# Editing a minibinder against a 3'-phosphoesterase

The target is a 3'-phosphoesterase: MSLKAYKKKRKFAKTPEPSATIKKSSGKKLIFVVHEHHASHLHWDLRLEMDGVLKSWAVPKIPPITKNIKRLAIQVEDHPLAYANFHGIIPEGNYGAGKMIIWDKGKYNLLDKNPKKIIAELHGKKLKGKYALIKTSYGNKKGWLFFKI

The starting minibinder is: EEEEDDDFDFSFAEMYDFDEIFDEFVEEVRRERGGSVEGVLAFFIVDADDEDEEDQEAFQEFFEEFDEFVRRRRRRR

Predicted complex (target, then binder):
Amino acid sequence: MSLKAYKKKRKFAKTPEPSATIKKSSGKKLIFVVHEHHASHLHWDLRLEMDGVLKSWAVPKIPPITKNIKRLAIQVEDHPLAYANFHGIIPEGNYGAGKMIIWDKGKYNLLDKNPKKIIAELHGKKLKGKYALIKTSYGNKKGWLFFKI
Amino acid sequence: EEEEDDDFDFSFAEMYDFDEIFDEFVEEVRRERGGSVEGVLAFFIVDADDEDEEDQEAFQEFFEEFDEFVRRRRRRR
């Protein structure tokens, strides 16, 4: 659990993105957010509050709303909890430059977790119900399978 | 510190088309082996014991099968 990679990729004097501050979570108010990220390639960033940070995955296509869709989710650097409320424009010249929109947001219940599996019940406006993230060997161990159960 | 995007072992096109590639694998398992990928995934989510080595090995072997499917698919191109 570290924000080191998040800090290294950003110049906070030149971006409106939140600083790399770690706060400990009580574990009773776990949040999730999905950002729609209009960067060089349109993608969706799934972020789950876990251990005081937002664990994050880049999803190349719209997140699965129905059970028949299996998506690739590529794990990326952890983000600070404050990022859950972030939206707006990251200026050109910065890592991830482009427009960031909150696509979905809510609370979630962590139902099961091990190094290769996360089972979560999402209470968003778009993503509702039980979801699985299952780590694969794909993408040099950064690729996860993301789907509704 | 490593850059995560530079570590991928497959192209952006394969990342973007992953769901189509995975669907092809699902069809192969159904057609050629009479199996159900969704049934296997349901087992690993609900029934498989995290501490049971045989269950965890079966899970790993399943995704190794998928990896091999992708390598075969690449060779056909």

All structures and outcomes here are computed rather than measured, and any change in binding reflects how a structure prediction model scores that variant's interface.

## 1. What does lysine do at binder position 22?

F22K ranks far lower than the starting design, our first template. F22, in helix 1, rests against the target's K70 and L145, and with lysine the model cannot place the binder reliably. A positive charge probably suits neither the greasy leucine nor the neighboring lysine.

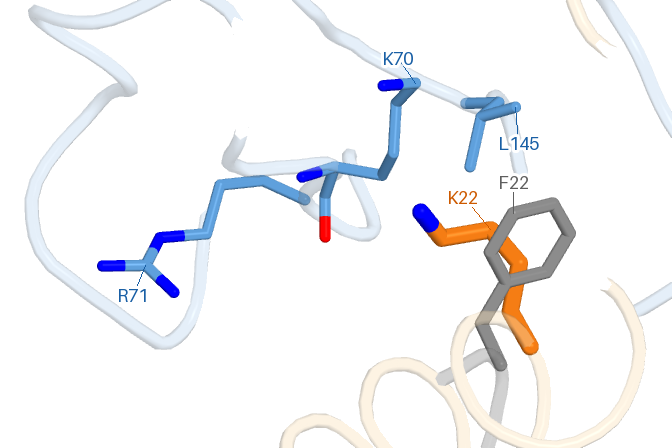
F22K overlaid on the template's pose near K70, R71 and L145, with the old side chain gray, the new one orange and target residues blue. Each close-up shows one of several predicted models, with close polar atoms joined by dashes; only those that persist from model to model count as bonds in the text.

## 2. How do three helix 1 edits and a proline fare?

Y16H, D19E, E20D and V70P together are strongly disfavored by the calculation, leaving no dependable pose. In the template, Y16 touches the target's K61, D19 forms salt bridges with K61 and R71, and V70 meets Y138. Proline could disrupt helix 3, but no edit can be singled out.

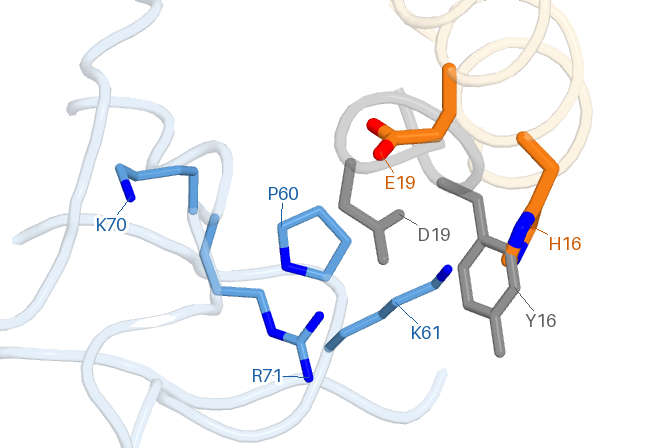
D19E and Y16H overlaid on the template's pose near P60, K61, K70 and R71.

## 3. What if four acidic residues are replaced?

E1S, E4A, D7R and D19Q rank about level with the template, which stays. The binder shifts, and loop position 7 loses a backbone hydrogen bond to the target's N140. Q19 trades aspartate's salt bridges for hydrogen bonds to the target backbone at K70 and L72. Gains and losses may cancel.

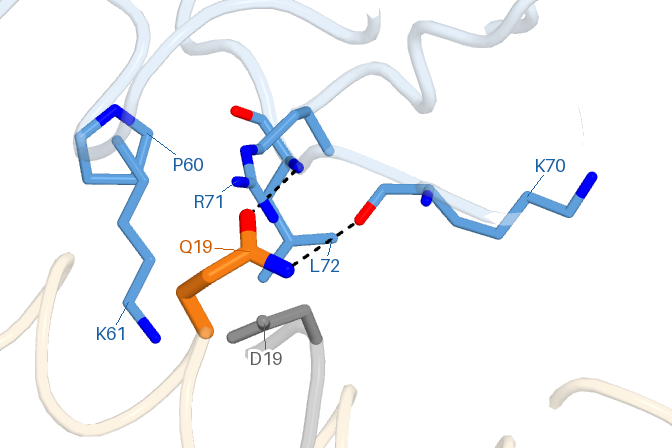
D19Q beside the target's P60, K61, K70, R71 and L72.

## 4. How does tyrosine fare at position 19?

D19Y is far inferior by the score, and its pose is uncertain. It removes the charge that paired with the target's K61 and R71, and the ring is plausibly too bulky for this spot.

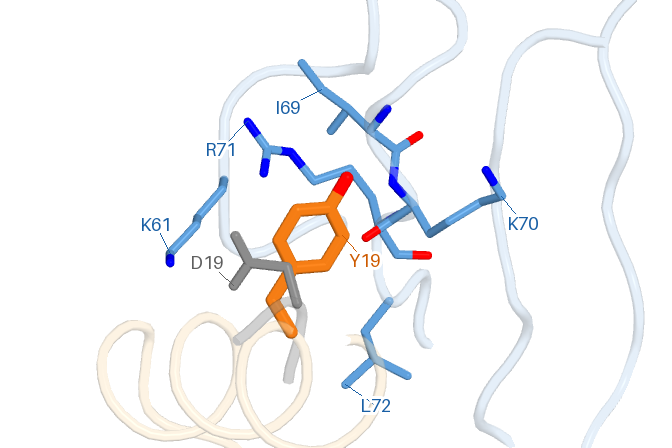
D19Y overlaid on the template's pose near K61, K70, R71 and L72.

## 5. What does an amide do at position 7?

D7N leaves the ranking essentially unchanged, and the template stands. The loop's backbone hydrogen bond to the target's N140 disappears again, suggesting that it contributes little.

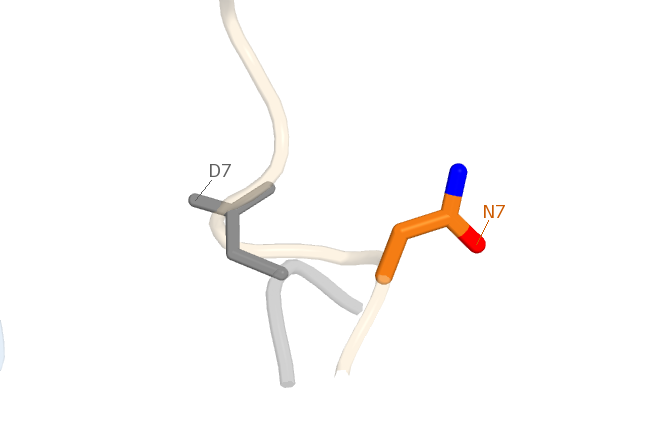
D7N with the old binder overlaid on the new pose and no target residue close enough to draw.

## 6. What happens when the tail and helices 2 and 3 change together?

The calculation disfavors E4Q, F44E, D67I and V70Y, and offers no trustworthy pose. Isoleucine cannot keep D67's hydrogen bond to the target's S137, tyrosine adds bulk where V70 met Y138, and glutamate brings charge near a hydrophobic patch. Any of these could contribute.

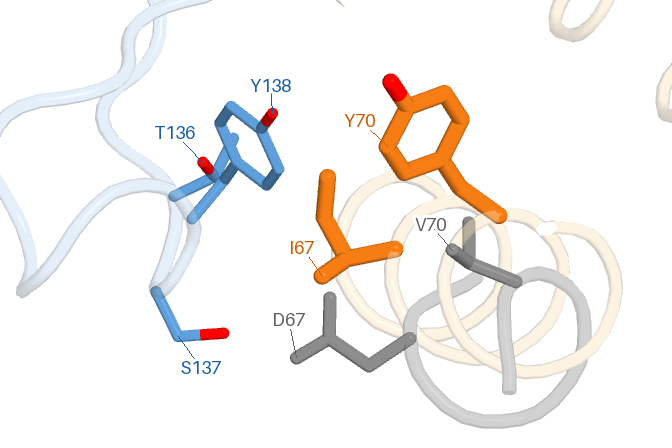
D67I and V70Y near the target's T136, S137 and Y138.

## 7. What comes of exchanging four hydrophobic residues?

M15F, V40I, F44I and V46L rank higher, and this variant becomes the template. In a shifted pose, F15 keeps methionine's contacts with the target's L72 and I74 and adds Y138 and G139. I44 lies against I134 and L145, whereas F44 made a backbone hydrogen bond to K117. Positions 40 and 46 make no lasting target contact. Better nonpolar packing is a reasonable explanation, though the credit belongs to the set.

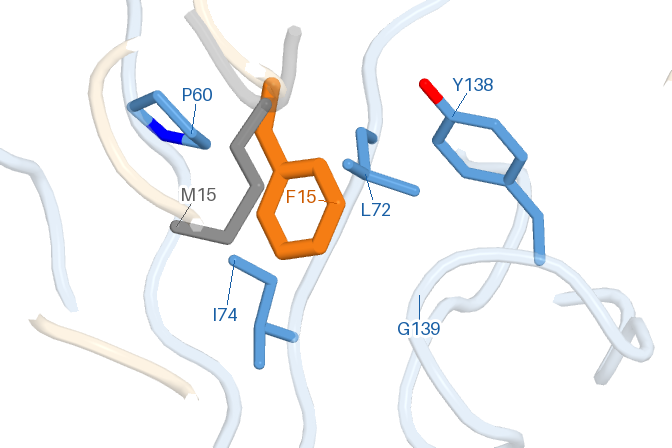
M15F among the target's P60, L72, I74, Y138 and G139.

## 8. What do serine at 14 and histidine at 41 change?

E14S with L41H is inferior by the score. S14 gains a backbone hydrogen bond to the target's Y138. In helix 2, L41 touched the target's K70 and F147, while H41 leaves F147 to meet N68 and hydrogen-bond with K70. The pose moves, and binder I44 slides from I134 and L145 to F147. The polar gains may not repay the disturbed packing.

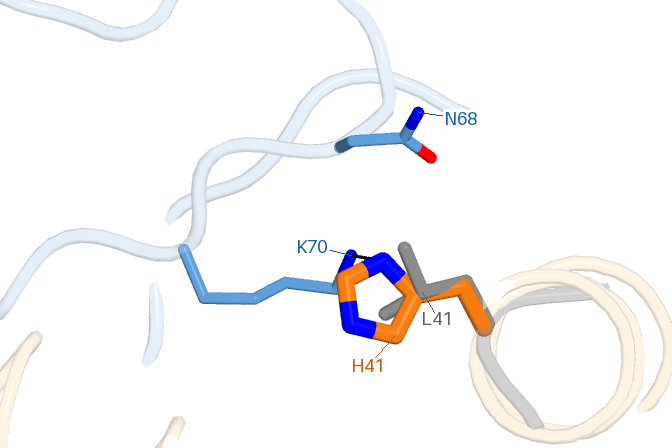
L41H near the target's N68 and K70, with the old binder overlaid on the new pose.

## 9. What does glutamine alone do at position 19?

D19Q is far superior by the score and joins the template. The salt bridges to the target's K61 and R71 go, but glutamine nestles against P60, K61, R71 and L72 and hydrogen-bonds to the backbone of K70 and L72. The binder resettles, bringing F12 and F15 against the target's A58.

Glutamine is longer than aspartate, and its amide can both donate and accept hydrogen bonds, which likely suits exposed backbone. The same bonds brought no net gain in variant 3, where the template and accompanying edits differed.

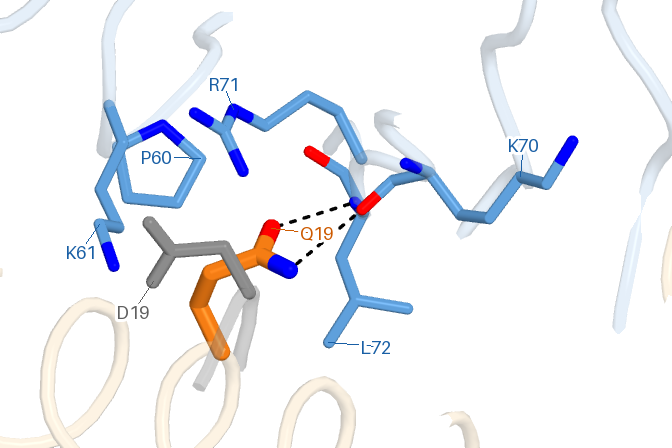
D19Q near the target's P60, K61, K70, R71 and L72, with the old binder overlaid on the new pose.

## 10. How do smaller side chains at 18 and 49 fare?

F18L with D49S ranks lower. In helix 1, L18 keeps the target's L72 but loses Y138. In helix 2, D49 had a salt bridge to the target's K117 and a hydrogen bond to N114, despite sitting near the acidic D112. Serine keeps only a hydrogen bond to K117. Either loss might matter.

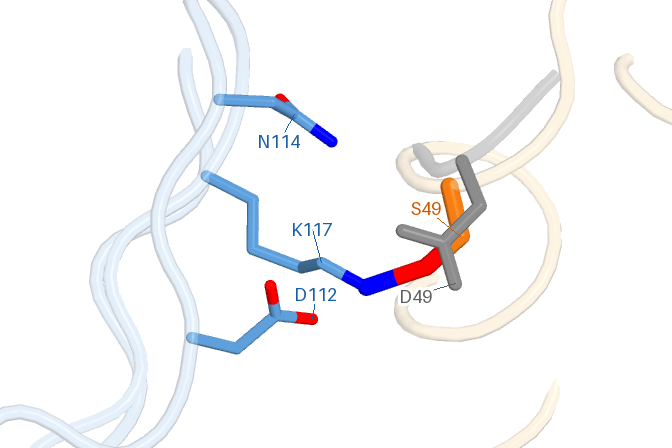
D49S beside the target's D112, N114 and K117.

## 11. What if serine 49 is paired with a loop edit?

F8N with D49S is heavily disfavored by the calculation. Binder position 8 exchanges packing on the target's I74 for a hydrogen bond to Y95, and S49 again gives up the K117 salt bridge. Losing the loop's aromatic ring may compound that cost.

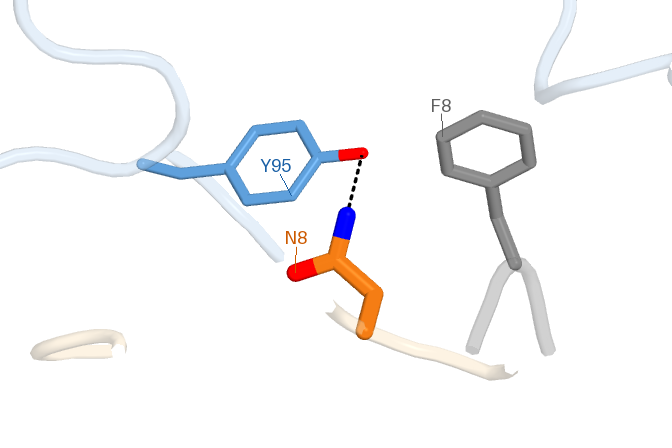
F8N near the target's Y95, with the old binder overlaid on the new pose.

## 12. What follows from reshaping helix 2 and adding a proline?

A13P, L41I, I45V and A48G rank far below the template. P13 still touches the target's H41. However, I41 loses the target's K70, the shorter V45 no longer reaches F147, and G48 loses both N114 and K117. Helix 2 appears to fit less snugly, and proline and glycine may also destabilize their helices.

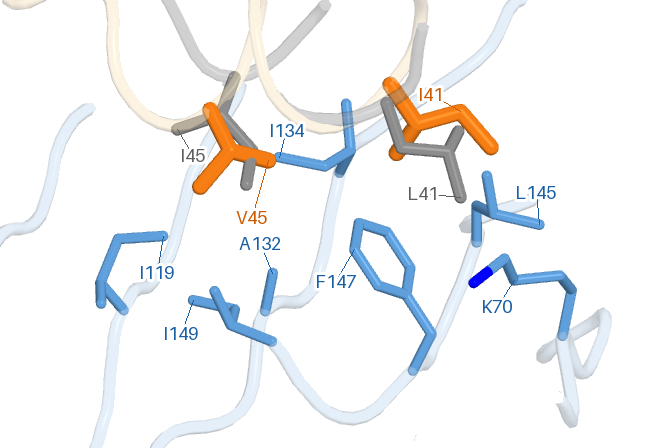
I45V and L41I near the target's K70, A132, I134, F147 and I149.

## 13. What happens when four contact residues change at once?

F12W, Q19N, R30H and E38K are much inferior by the score, with no reliable placement. F12 had rested on the target's H41, H43 and A58, and R30 had bonded to the backbone of N68. Asparagine shortens position 19, while E38K turns a salt bridge with the target's K70 into likely repulsion. Their effects cannot be separated.

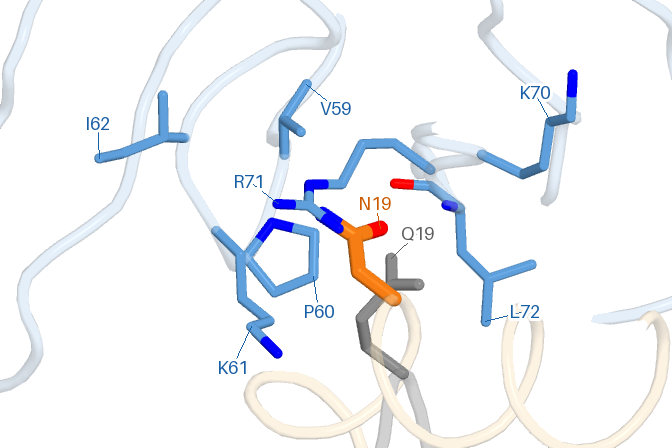
Q19N overlaid on the template's pose near P60, K61, K70, R71 and L72.

## 14. What do edits away from the interface do?

E57K with F62I ranks far lower, and the model settles on no convincing pose. Neither helix 3 residue steadily touches the target in the template, so contacts don't explain this. F62 may support the binder's own fold.

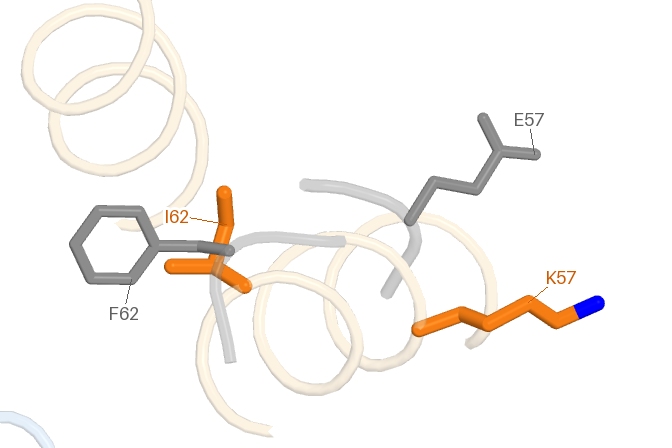
E57K and F62I, with no target residue close enough to draw.

## 15. How do proline 48 and serine 49 work together?

The calculation strongly disfavors A48P with D49S. Both positions let go of the target's N114 and K117, and binder I45 loses I134. Proline lacks a backbone NH and may distort this part of helix 2.

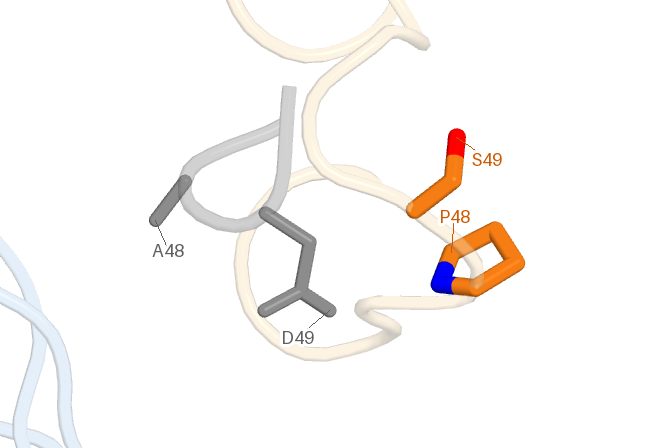
A48P and D49S, with the old binder overlaid on the new pose and no target residue close enough to draw.

## 16. What comes of editing the loop along with 19 and 45?

D7P, F8V, Q19N and I45L are far inferior by the score. The loop loses a salt bridge to the target's K142 and its contact with I74. N19 bonds to the backbone of L72 but no longer K70. L45 keeps I134 and F147 but loses A132 and I149, suggesting that shape matters even between side chains of equal size.

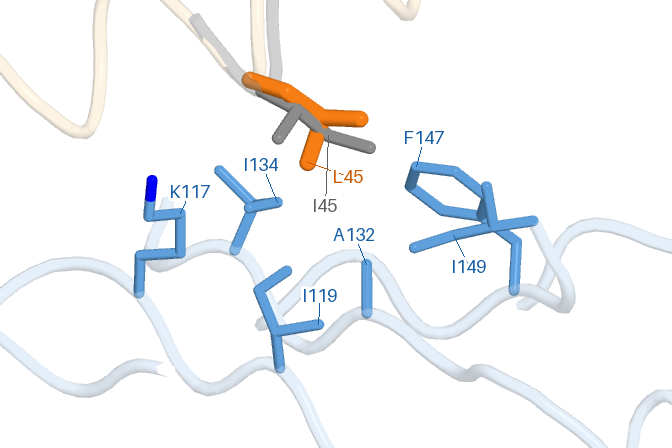
I45L near the target's K117, A132, I134, F147 and I149.

## 17. What do tyrosines do at 6 and 30?

D6Y with R30Y ranks much lower. Y6 gains contacts with the target's Q75, V76 and K142. Y30, in helix 1, loses arginine's hydrogen bond to the backbone of N68. That bond may outweigh both the extra loop packing and R30's closeness to the like-charged K70.

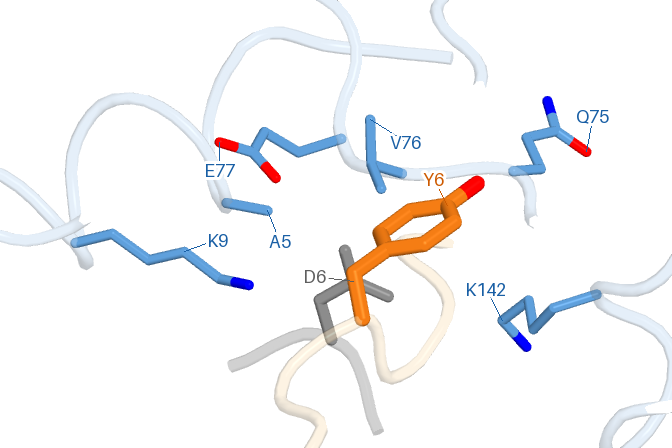
D6Y near the target's Q75, V76 and K142.

## 18. What does proline 48 do by itself?

A48P alone is strongly disfavored by the calculation. Alanine's backbone hydrogen bond to the target's N114 vanishes, proline only grazes D112 and K117, and binder I45 leaves A132 and I134. Proline is thus enough for a large drop without D49S, probably by upsetting the local backbone.

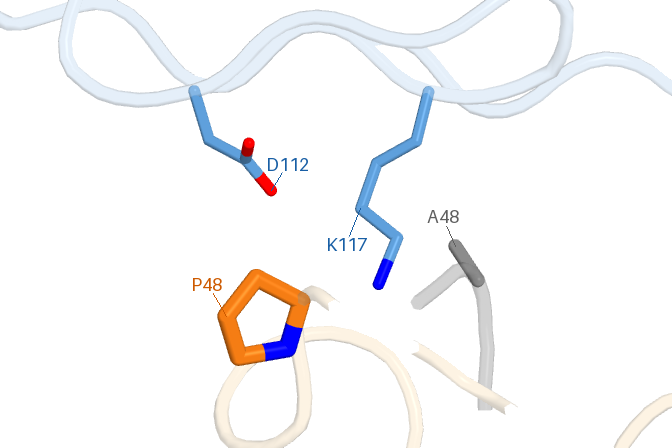
A48P near the target's D112 and K117, with the old binder overlaid on the new pose.

## 19. How does leucine 18 fare alongside an N-terminal edit?

E1S with F18L is superior by the score and becomes the template. Position 1 has no steady target contact, and L18 here retains both of phenylalanine's partners, the target's L72 and Y138. The contacts don't explain the gain, but the result hints that D49S was the costly edit in variant 10.

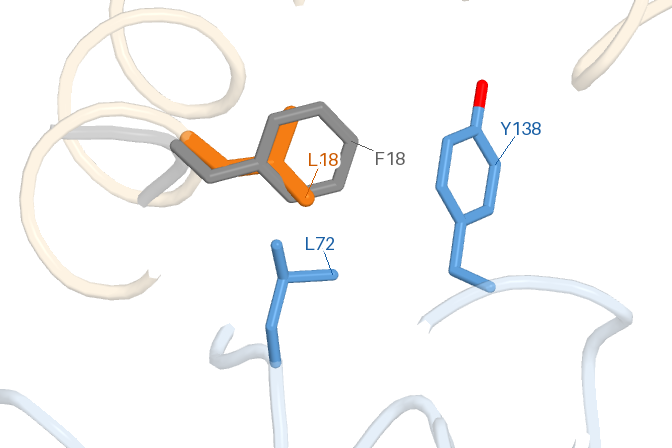
F18L beside the target's L72 and Y138.

## What this target wants from a binder

The best design carries E1S, M15F, F18L, D19Q, V40I, F44I and V46L. It ranks far higher than the start and has a confidently predicted interface.

Its sequence is: SEEEDDDFDFSFAEFYDLQEIFDEFVEEVRRERGGSVEGILAFIILDADDEDEEDQEAFQEFFEEFDEFVRRRRRRR

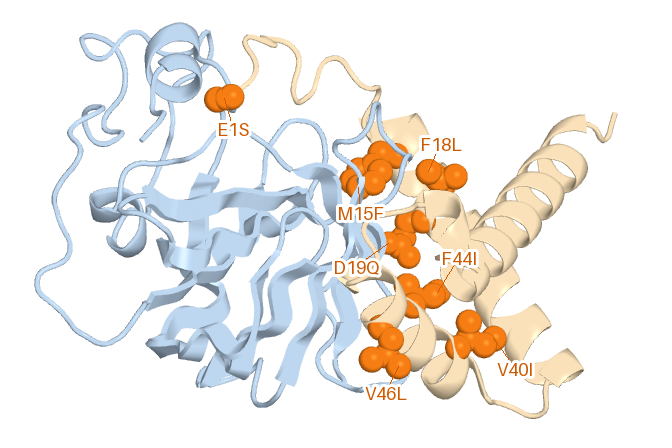
The final complex, with the target pale blue, the binder pale orange and side chains that differ from the start shown as orange spheres.

The predictions favor a hydrophobic face on helix 1, with F12, F15, L18 and F22 covering the target's A58, L72, I74 and L145. Within that face they favor glutamine at 19, which reaches the target backbone at K70 and L72 and is the only edit to raise the ranking by itself.

On helix 2, the favored designs keep L41 and I45 against the patch around the target's F147, with A48 and D49 meeting N114 and K117. Binder F63 and F66 cover the target's Y138, and loop residue F8 adds another aromatic contact. Acidic E20, D23 and E38 pair with the target's K61, R71 and K70, while R30 bonds to the backbone of N68.

The clearest things to avoid, by these predictions, are lysine at 22, tyrosine at 19 and proline at 48. Shortening Q19, replacing L41, I45 or D49, and altering F62 also look risky, though each was tried only alongside other edits.